Interviewer: The target is a DUF1273 domain-containing protein from Bacillota: MRKTCALTGHRELSPDFDKNTLYDRLEEMIRSGCDRFLCGMAAGFDLAALECLVDLREKYRITLVACVPYLGQERGFPEPEKERYRRLMGMCDEKVILAGRYEAGCLLLRNRYMAVRADVVLAYCERGHGGTAYTVRYAQQHGVPVEFVKFHQKKED

The starting binder is a nanobody, numbered sequentially along its chain: EVQLVESGGGQVETGGSLRLSCQASGSTVPPYLMAWFRQRPGKEREFVATIIIIFGVITYGSSVKGRFTISRDNAKSTVYLQMNSLKPEDTAVYYCYANWKRGSSWGQGTQVTVSS

Here is the predicted structure of the unmutated complex.
């Protein structure tokens, strides 16, 4: 049975962030059976992962689903990120809009929606608090496996 | 294959009311979310209302909040849009949308025309 993977990660990427590592990790998810990816369209991890998935369409038939917490999500982005957002939105196969404007709790609502639709969550999560950590716990509480992507390897002297 | 069938469209005077319905057929499981969108003449399709069935959450577009009400029949995969205090700006084709854990569907649309 084909699987749905939900993406969750921080808006701020660590200095160790490596898009090639993310690409390889997403390819592993595809090879393990994921053919549908849910993206929350946030700056940082979400858009970087979505770019990798767009590139992976050259090799694989996958479905990209934008899960938009509210219309106008990109208004607060820096201008280059607004252009990036719009381009990537145009490349998604499906779009789900959860609210017509910003409302308290809409970001967490989007995260819960994604988690319950998923067969697996791929998380970039380096903290025990915040929206990404919440999404990881919510997925686990609902029996959805969570896998992690890490960009830092400690070298021993 | 799941199909969405809208009904209840028509012509009404400014200030009037209409009730749209949308029935999902071809699936015995409830959708995760049902929504209404509309396309006004010369405009792109825009969000009207959503009911996130699995969470019991309802949201509205700002131009319809307070005038439109989305609801559903708990025993059926049917969603309704009660449209009150209609304005000429509400003239549009109204589309039902639904999704499940895997997959989504659009209805073919129903015309609503509000005359002055």
């Amino acid at each position: 049975m084909r699987k749905t993977c939900a993406l969750t990660g921080h808006r701020e990427l660590s200095p160790d962030f490596d898009k090639n590592t993310l690409y390889d990790r997403l390819e592993e998810m595809i090879r393990s059976g994921c053919d549908r990816f849910l993206c929350g369209m946030a700056a940082g991890f979400d858009l970087a992962a979505l770019e990798c998935l767009v590139d992976l369409r050259e090799k694989y038939r996958i479905t990209l689903v934008a899960c938009v917490p509210y219309l106008g999500q990109e208004r607060g982005f820096p201008e280059p990120e607004k252009e990036r957002y719009r381009r990537l939105m145009g490349m998604c196969d499906e779009k789900v809009i959860l609210a017509g404007r910003y409302e308290a709790g809409c970001l967490l609502l989007r995260n819960r929606y994604m988690a319950v639709r998923a067969d697996v969550v791929l998380a970039y999560c380096e903290r025990g608090h915040g929206g990404t950590a919440y999404t990881v716990r919510y997925a686990q509480q609902h029996g959805v496996p969570v896998e992690f992507v890490k960009f830092h390897q400690k070298k021993e002297d | 294959e799941v199909q969405l069938v809208e009904s209840g469209g028509g012509q009404v005077e400014t200030g009037g009311s209409l009730r749209l319905s949308c029935q999902a057929s071809g699936s015995t499981v409830p959708p995760y979310l049902m929504a209404w969108f509309r396309q006004r003449p010369g405009k792109e399709r825009e969000f009207v209302a959503t009911i996130i069935i699995i969470f019991g959450v309802i949201t509205y577009g700002s131009s319809v909040k307070g005038r439109f009400t989305i609801s559903r029949d708990n025993a059926k995969s049917t969603v309704y849009l009660q449209m009150n205090s209609l304005k000429p700006e509400d003239t549009a084709v109204y589309y039902c949308y639904a999704n499940w854990k895997r997959g989504s569907s659009w209805g073919q649309g129903t015309q609503v025309t509000v005359s002055s």

Where do they meet?

Designer: The target offers strand residues E94 to I97, the following loop, and a helix bearing L109, R112, Y113, V116 and R117. The binder uses its three CDR loops and framework residues F37 and F47. Every structure and effect here comes from computer prediction, not measurement.

Interviewer: In CDR3, G103 grazes the target's R36 and R117. Would G103F tighten or loosen the predicted grip?

Designer: Neither, likely. The ring finds no real packing, while the binder's R102 trades a salt bridge to target D35 for a backbone hydrogen bond to target R36. Glycine stays.

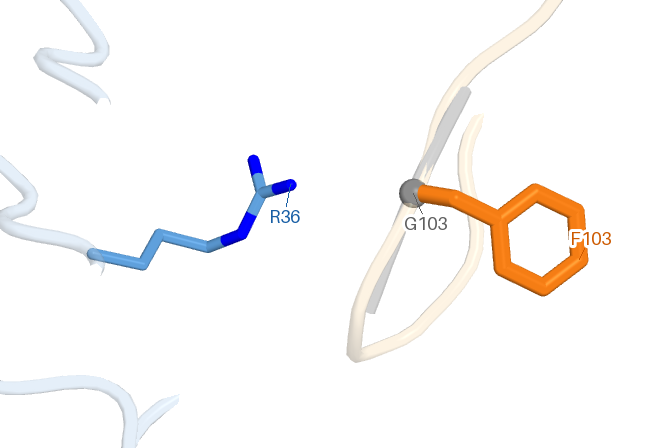
G103F near target R36, with the old side chain gray, the new one orange and target residues blue. Only one of the repeated predictions is pictured each time, with dashes for its possible hydrogen bonds; the text follows the consensus of the predictions, so the two can differ.

Interviewer: I52, in CDR2, rests on the target's L98 and L109. True or false: I52Y is predicted to bind less tightly than the starting design.

Designer: True, far less tightly, and no reliable binding arrangement emerges. Tyrosine may be too long and polar for the space between those leucines.

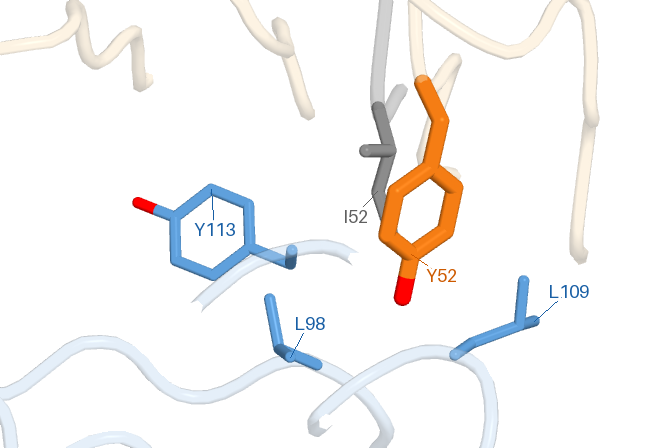
I52Y with target L98, L109 and Y113.

Interviewer: N99, in CDR3, hydrogen-bonds to the target's Y113. Is N99D expected to bind less or more avidly?

Designer: More avidly, making it the best design so far. Aspartate keeps that bond, packs against target V96 and R117, and forms a salt bridge with R117. That attraction probably outweighs repulsion from the target's nearby E94.

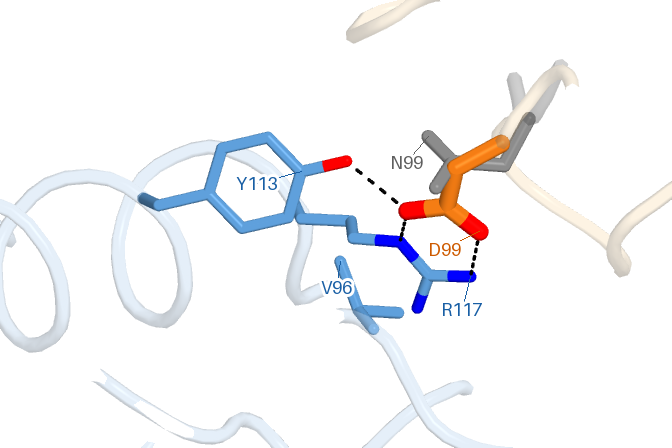
N99D with target V96, Y113 and R117.

Interviewer: What happens to predicted affinity when D99H replaces that salt-bridging aspartate?

Designer: It falls sharply. Histidine hydrogen-bonds to target E94, Y113 and R117, but the salt bridge disappears, as does another between binder K101 and target D119. Neutral hydrogen bonds seem a poor substitute here.

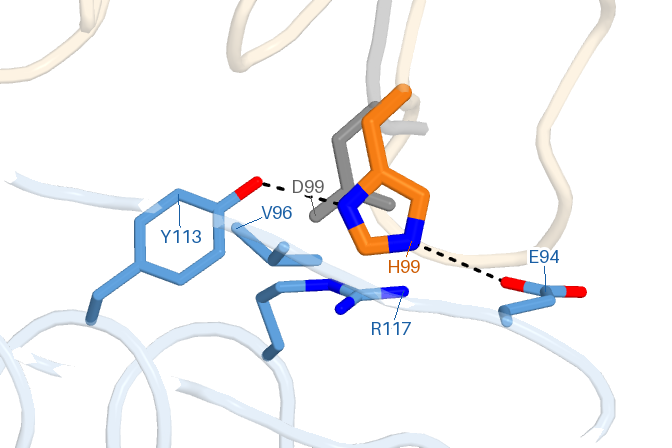
D99H with target E94, V96, Y113 and R117.

Interviewer: Y32, in CDR1, lies against the target's Y113 and R117. Would Y32D tighten or loosen the modelled grip?

Designer: Loosen it. The packing goes, although aspartate forms a salt bridge with R117. With binder D99 already paired to that arginine, a second acid may not repay the cost of shedding its water.

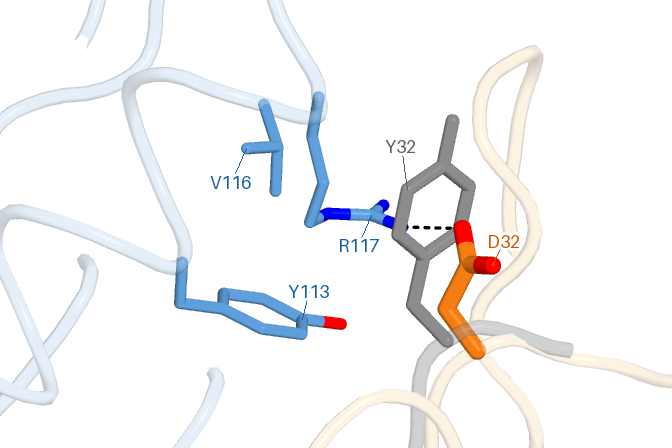
Y32D with target Y113, V116 and R117.

Interviewer: Y97, at the base of CDR3, hydrogen-bonds to the backbone of target K95. True or false: Y97G is predicted to bind less tightly than the best design so far.

Designer: True. Glycine makes no lasting contact, and a new bond from binder S104 to target E94 doesn't compensate. The position probably needs a side chain that reaches the strand.

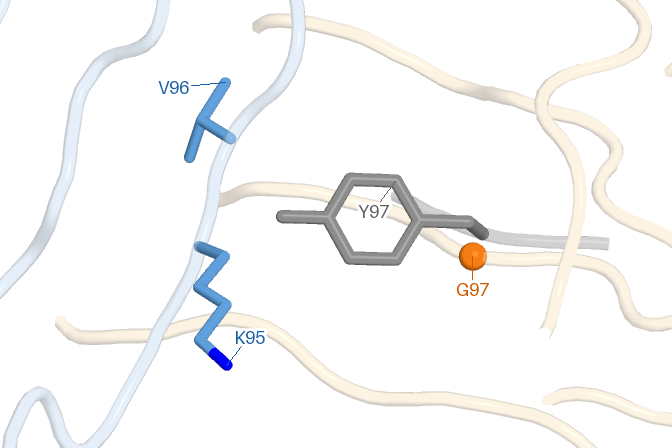
Y97G with target K95 and V96.

Interviewer: With D99 in place, G103 skims the target's R36, E94 and R117. Is G103F now expected to bind less or more avidly?

Designer: Much less avidly. Phenylalanine only brushes R36. Contacts appear elsewhere, including a salt bridge from binder R102 to target D119, so contacts don't explain the drop. Perhaps this loop needs glycine's flexibility.

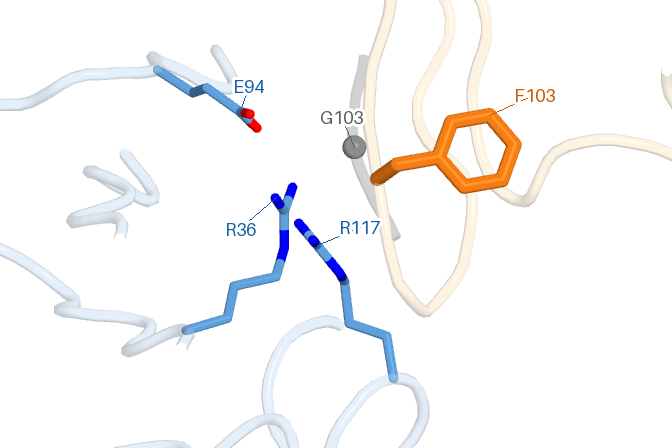
G103F with target R36, E94 and R117.

Interviewer: F55, in CDR2, covers the target's L109, R112, Y113 and V116. What happens to computed affinity with F55G?

Designer: It drops steeply, and the binder has no convincing placement. Removing the ring presumably strips away a major hydrophobic anchor on the helix.

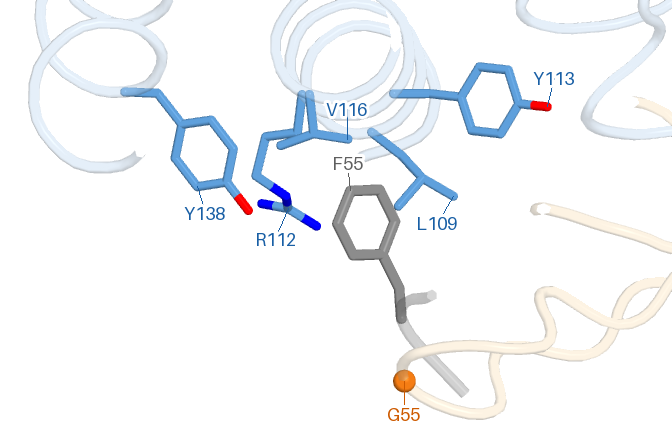
F55G laid onto the earlier design's pose, with target L109, R112, Y113, V116 and Y138.

Interviewer: S104, in CDR3, hardly reaches the target's R36 and E94. Would S104N tighten or loosen the predicted grip?

Designer: Probably neither, so serine stays. Asparagine packs against E94 and hydrogen-bonds to it, but that bond may merely replace bonds to water.

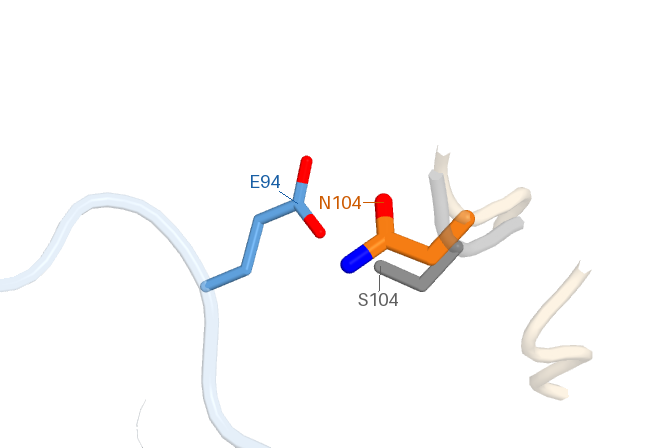
S104N with target E94.

Interviewer: Back to F55 and its patch of target helix. True or false: F55M is predicted to bind less tightly than the best design so far.

Designer: True. Methionine retains target L109, R112 and Y113 but loses V116. A flexible chain seems to cover this surface less well than a broad ring.

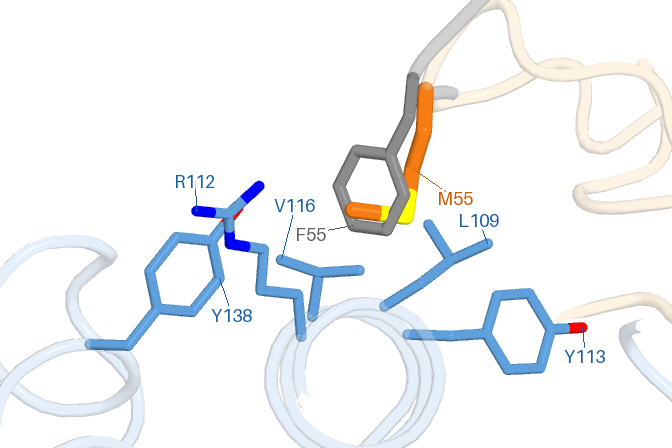
F55M with target L109, R112, Y113, V116 and Y138.

Interviewer: D99 pairs with the target's R117 but sits near its acidic E94. Is D99R expected to bind less or more avidly?

Designer: Far less avidly, with no dependable model of the complex. A long, positive side chain probably crowds the site and repels R117. Among the residues tried here, the small acid fares best.

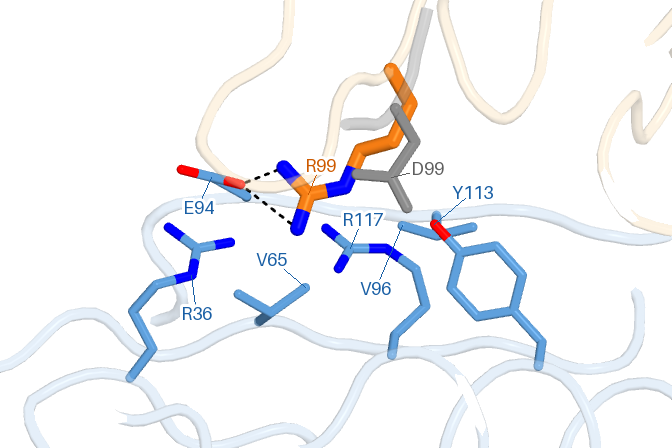
D99R with target R36, V65, E94, V96, Y113 and R117.

Interviewer: Y97 still bonds to the backbone of target K95. What happens to predicted affinity with Y97Q?

Designer: It rises, and N99D+Y97Q becomes the best design so far. Glutamine keeps the bond. Binder L33 gains packing on target V96, and binder S104 a backbone bond to target E94, while binder T59 shifts its bond from target L98 to G100. Unlike glycine, glutamine still reaches the strand, and being slimmer than tyrosine, it may let the surfaces settle together.

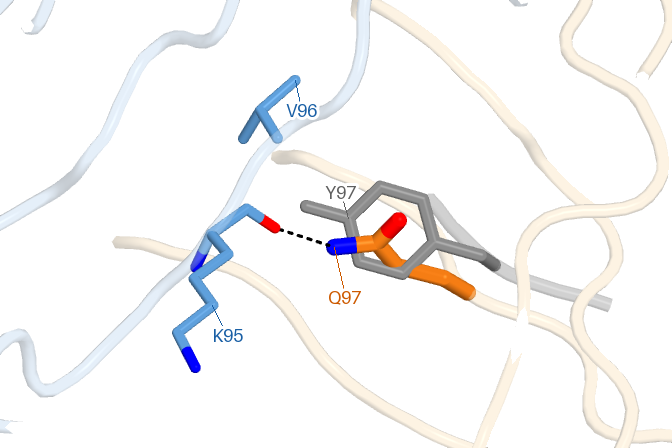
Y97Q with target K95 and V96.

Interviewer: In this design, G103 still just skirts the target's R36, E94 and R117. Would G103F tighten or loosen the modelled grip?

Designer: Loosen it. The ring only grazes R36, and binder S104 loses its backbone bond to target E94, suggesting a disturbed loop.

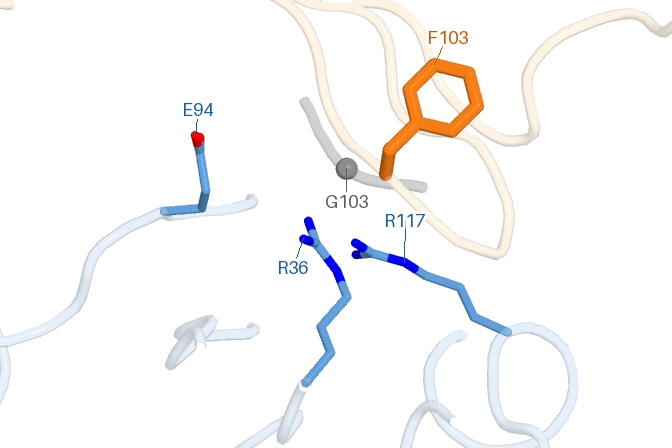
G103F in the Q97 design, with target R36, E94 and R117.

Interviewer: Take the same glycine, with the same faint contacts. True or false: G103R is predicted to bind less tightly than the best design so far.

Designer: True. Arginine comes marginally within reach of target R36 and E94 but forms no salt bridge. Like phenylalanine, it seems to add bulk without finding a partner.

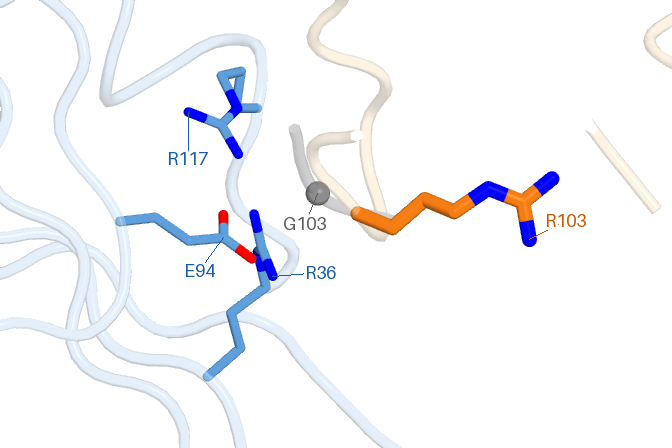
G103R with target R36, E94 and R117.

Interviewer: Y32 still leans on the target's Y113 and R117. Is Y32G expected to bind less or more avidly?

Designer: More avidly, so it joins the best design so far. Glycine has little contact with either, but binder D99 gains a backbone hydrogen bond to target R117. Removing the ring may let CDR3 settle without adding the charge that aspartate did, though that variant also lacked Q97.

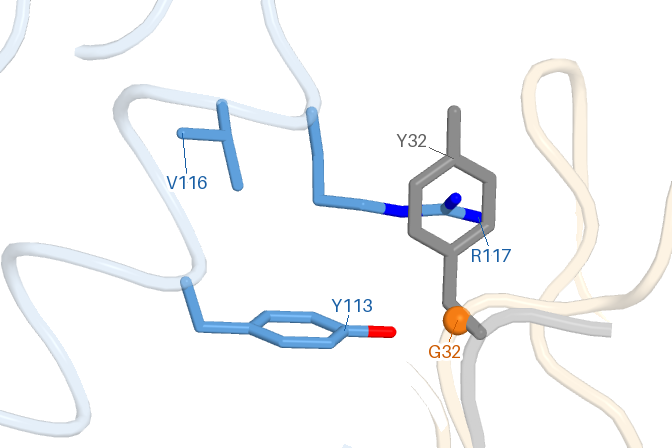
Y32G with target Y113, V116 and R117.

Interviewer: I52 now nestles against the target's L98, L109 and Y113. What happens to computed affinity with I52M?

Designer: It falls. Methionine touches the same residues, so the contacts give no explanation. Together with the tyrosine result, this suggests a preference for a compact, branched side chain.

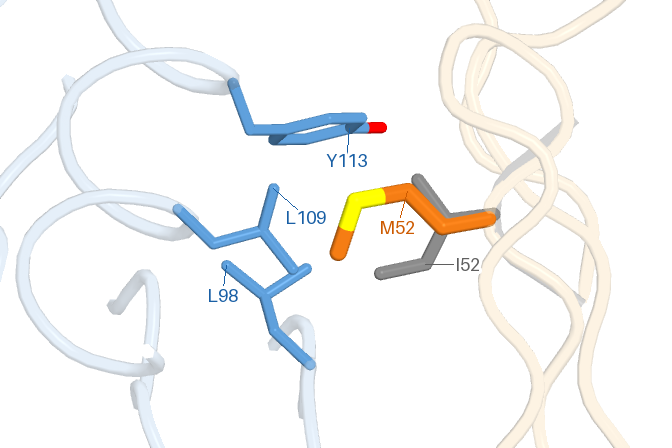
I52M with target L98, L109 and Y113.

Interviewer: L33, in CDR1, sits against the target's V96 and Y113. Would L33F tighten or loosen the predicted grip?

Designer: Loosen it greatly. Phenylalanine keeps V96 and reaches target L98, but loses Y113. Leucine probably spans strand and helix in a way the larger ring cannot.

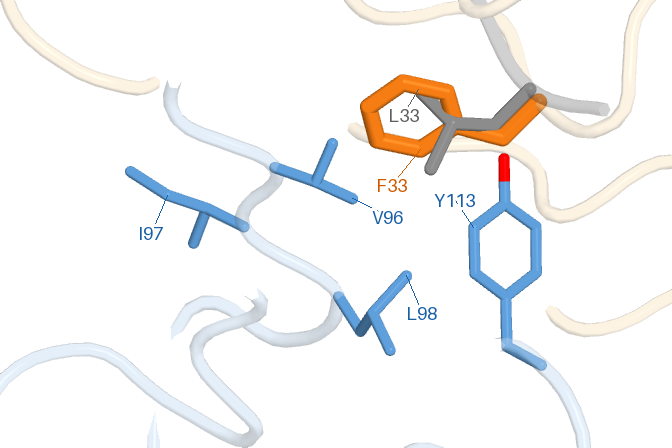
L33F with target V96, I97, L98 and Y113.

Interviewer: Which design comes out best overall?

Designer: Y32G+Y97Q+N99D, which has a confidently modelled interface and is predicted to bind far better than the start: EVQLVESGGGQVETGGSLRLSCQASGSTVPPGLMAWFRQRPGKEREFVATIIIIFGVITYGSSVKGRFTISRDNAKSTVYLQMNSLKPEDTAVYYCQADWKRGSSWGQGTQVTVSS

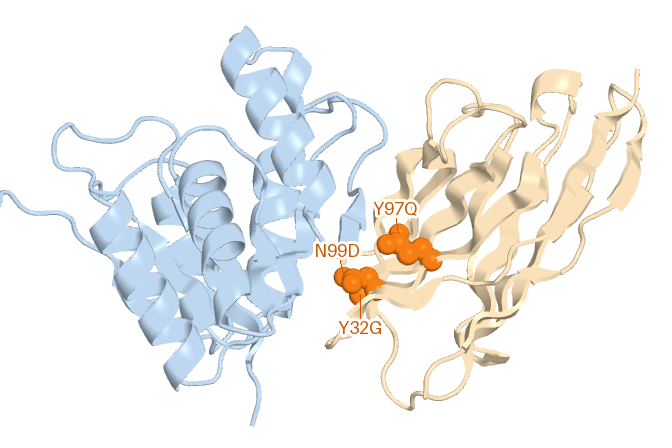
The final complex, with the target pale blue, the binder pale orange and the changed side chains as orange spheres.

Interviewer: What does this target want from a binder?

Designer: The predictions favor hydrophobic coverage of the target's helix and neighboring strand and loop: a broad ring at binder position 55, branched isoleucine at 52 and leucine at 33. Binder F37 and F47 also pack on target I97, though neither is varied.

For polar contacts, they favor glutamine at binder position 97, bonding to the backbone of target K95, and aspartate at 99, beside target Y113 and R117. In the final model, D99 bonds to Y113 and makes a backbone bond to R117, while the salt bridge is between binder K101 and target D119. Glycine suits binder positions 32 and 103.

They disfavor larger or longer side chains at binder positions 33 and 52, bulk at 103, an acid at 32, histidine or arginine at 99, and stripping the side chain from 55 or 97. An extra contact alone, as at 104, need not improve predicted binding.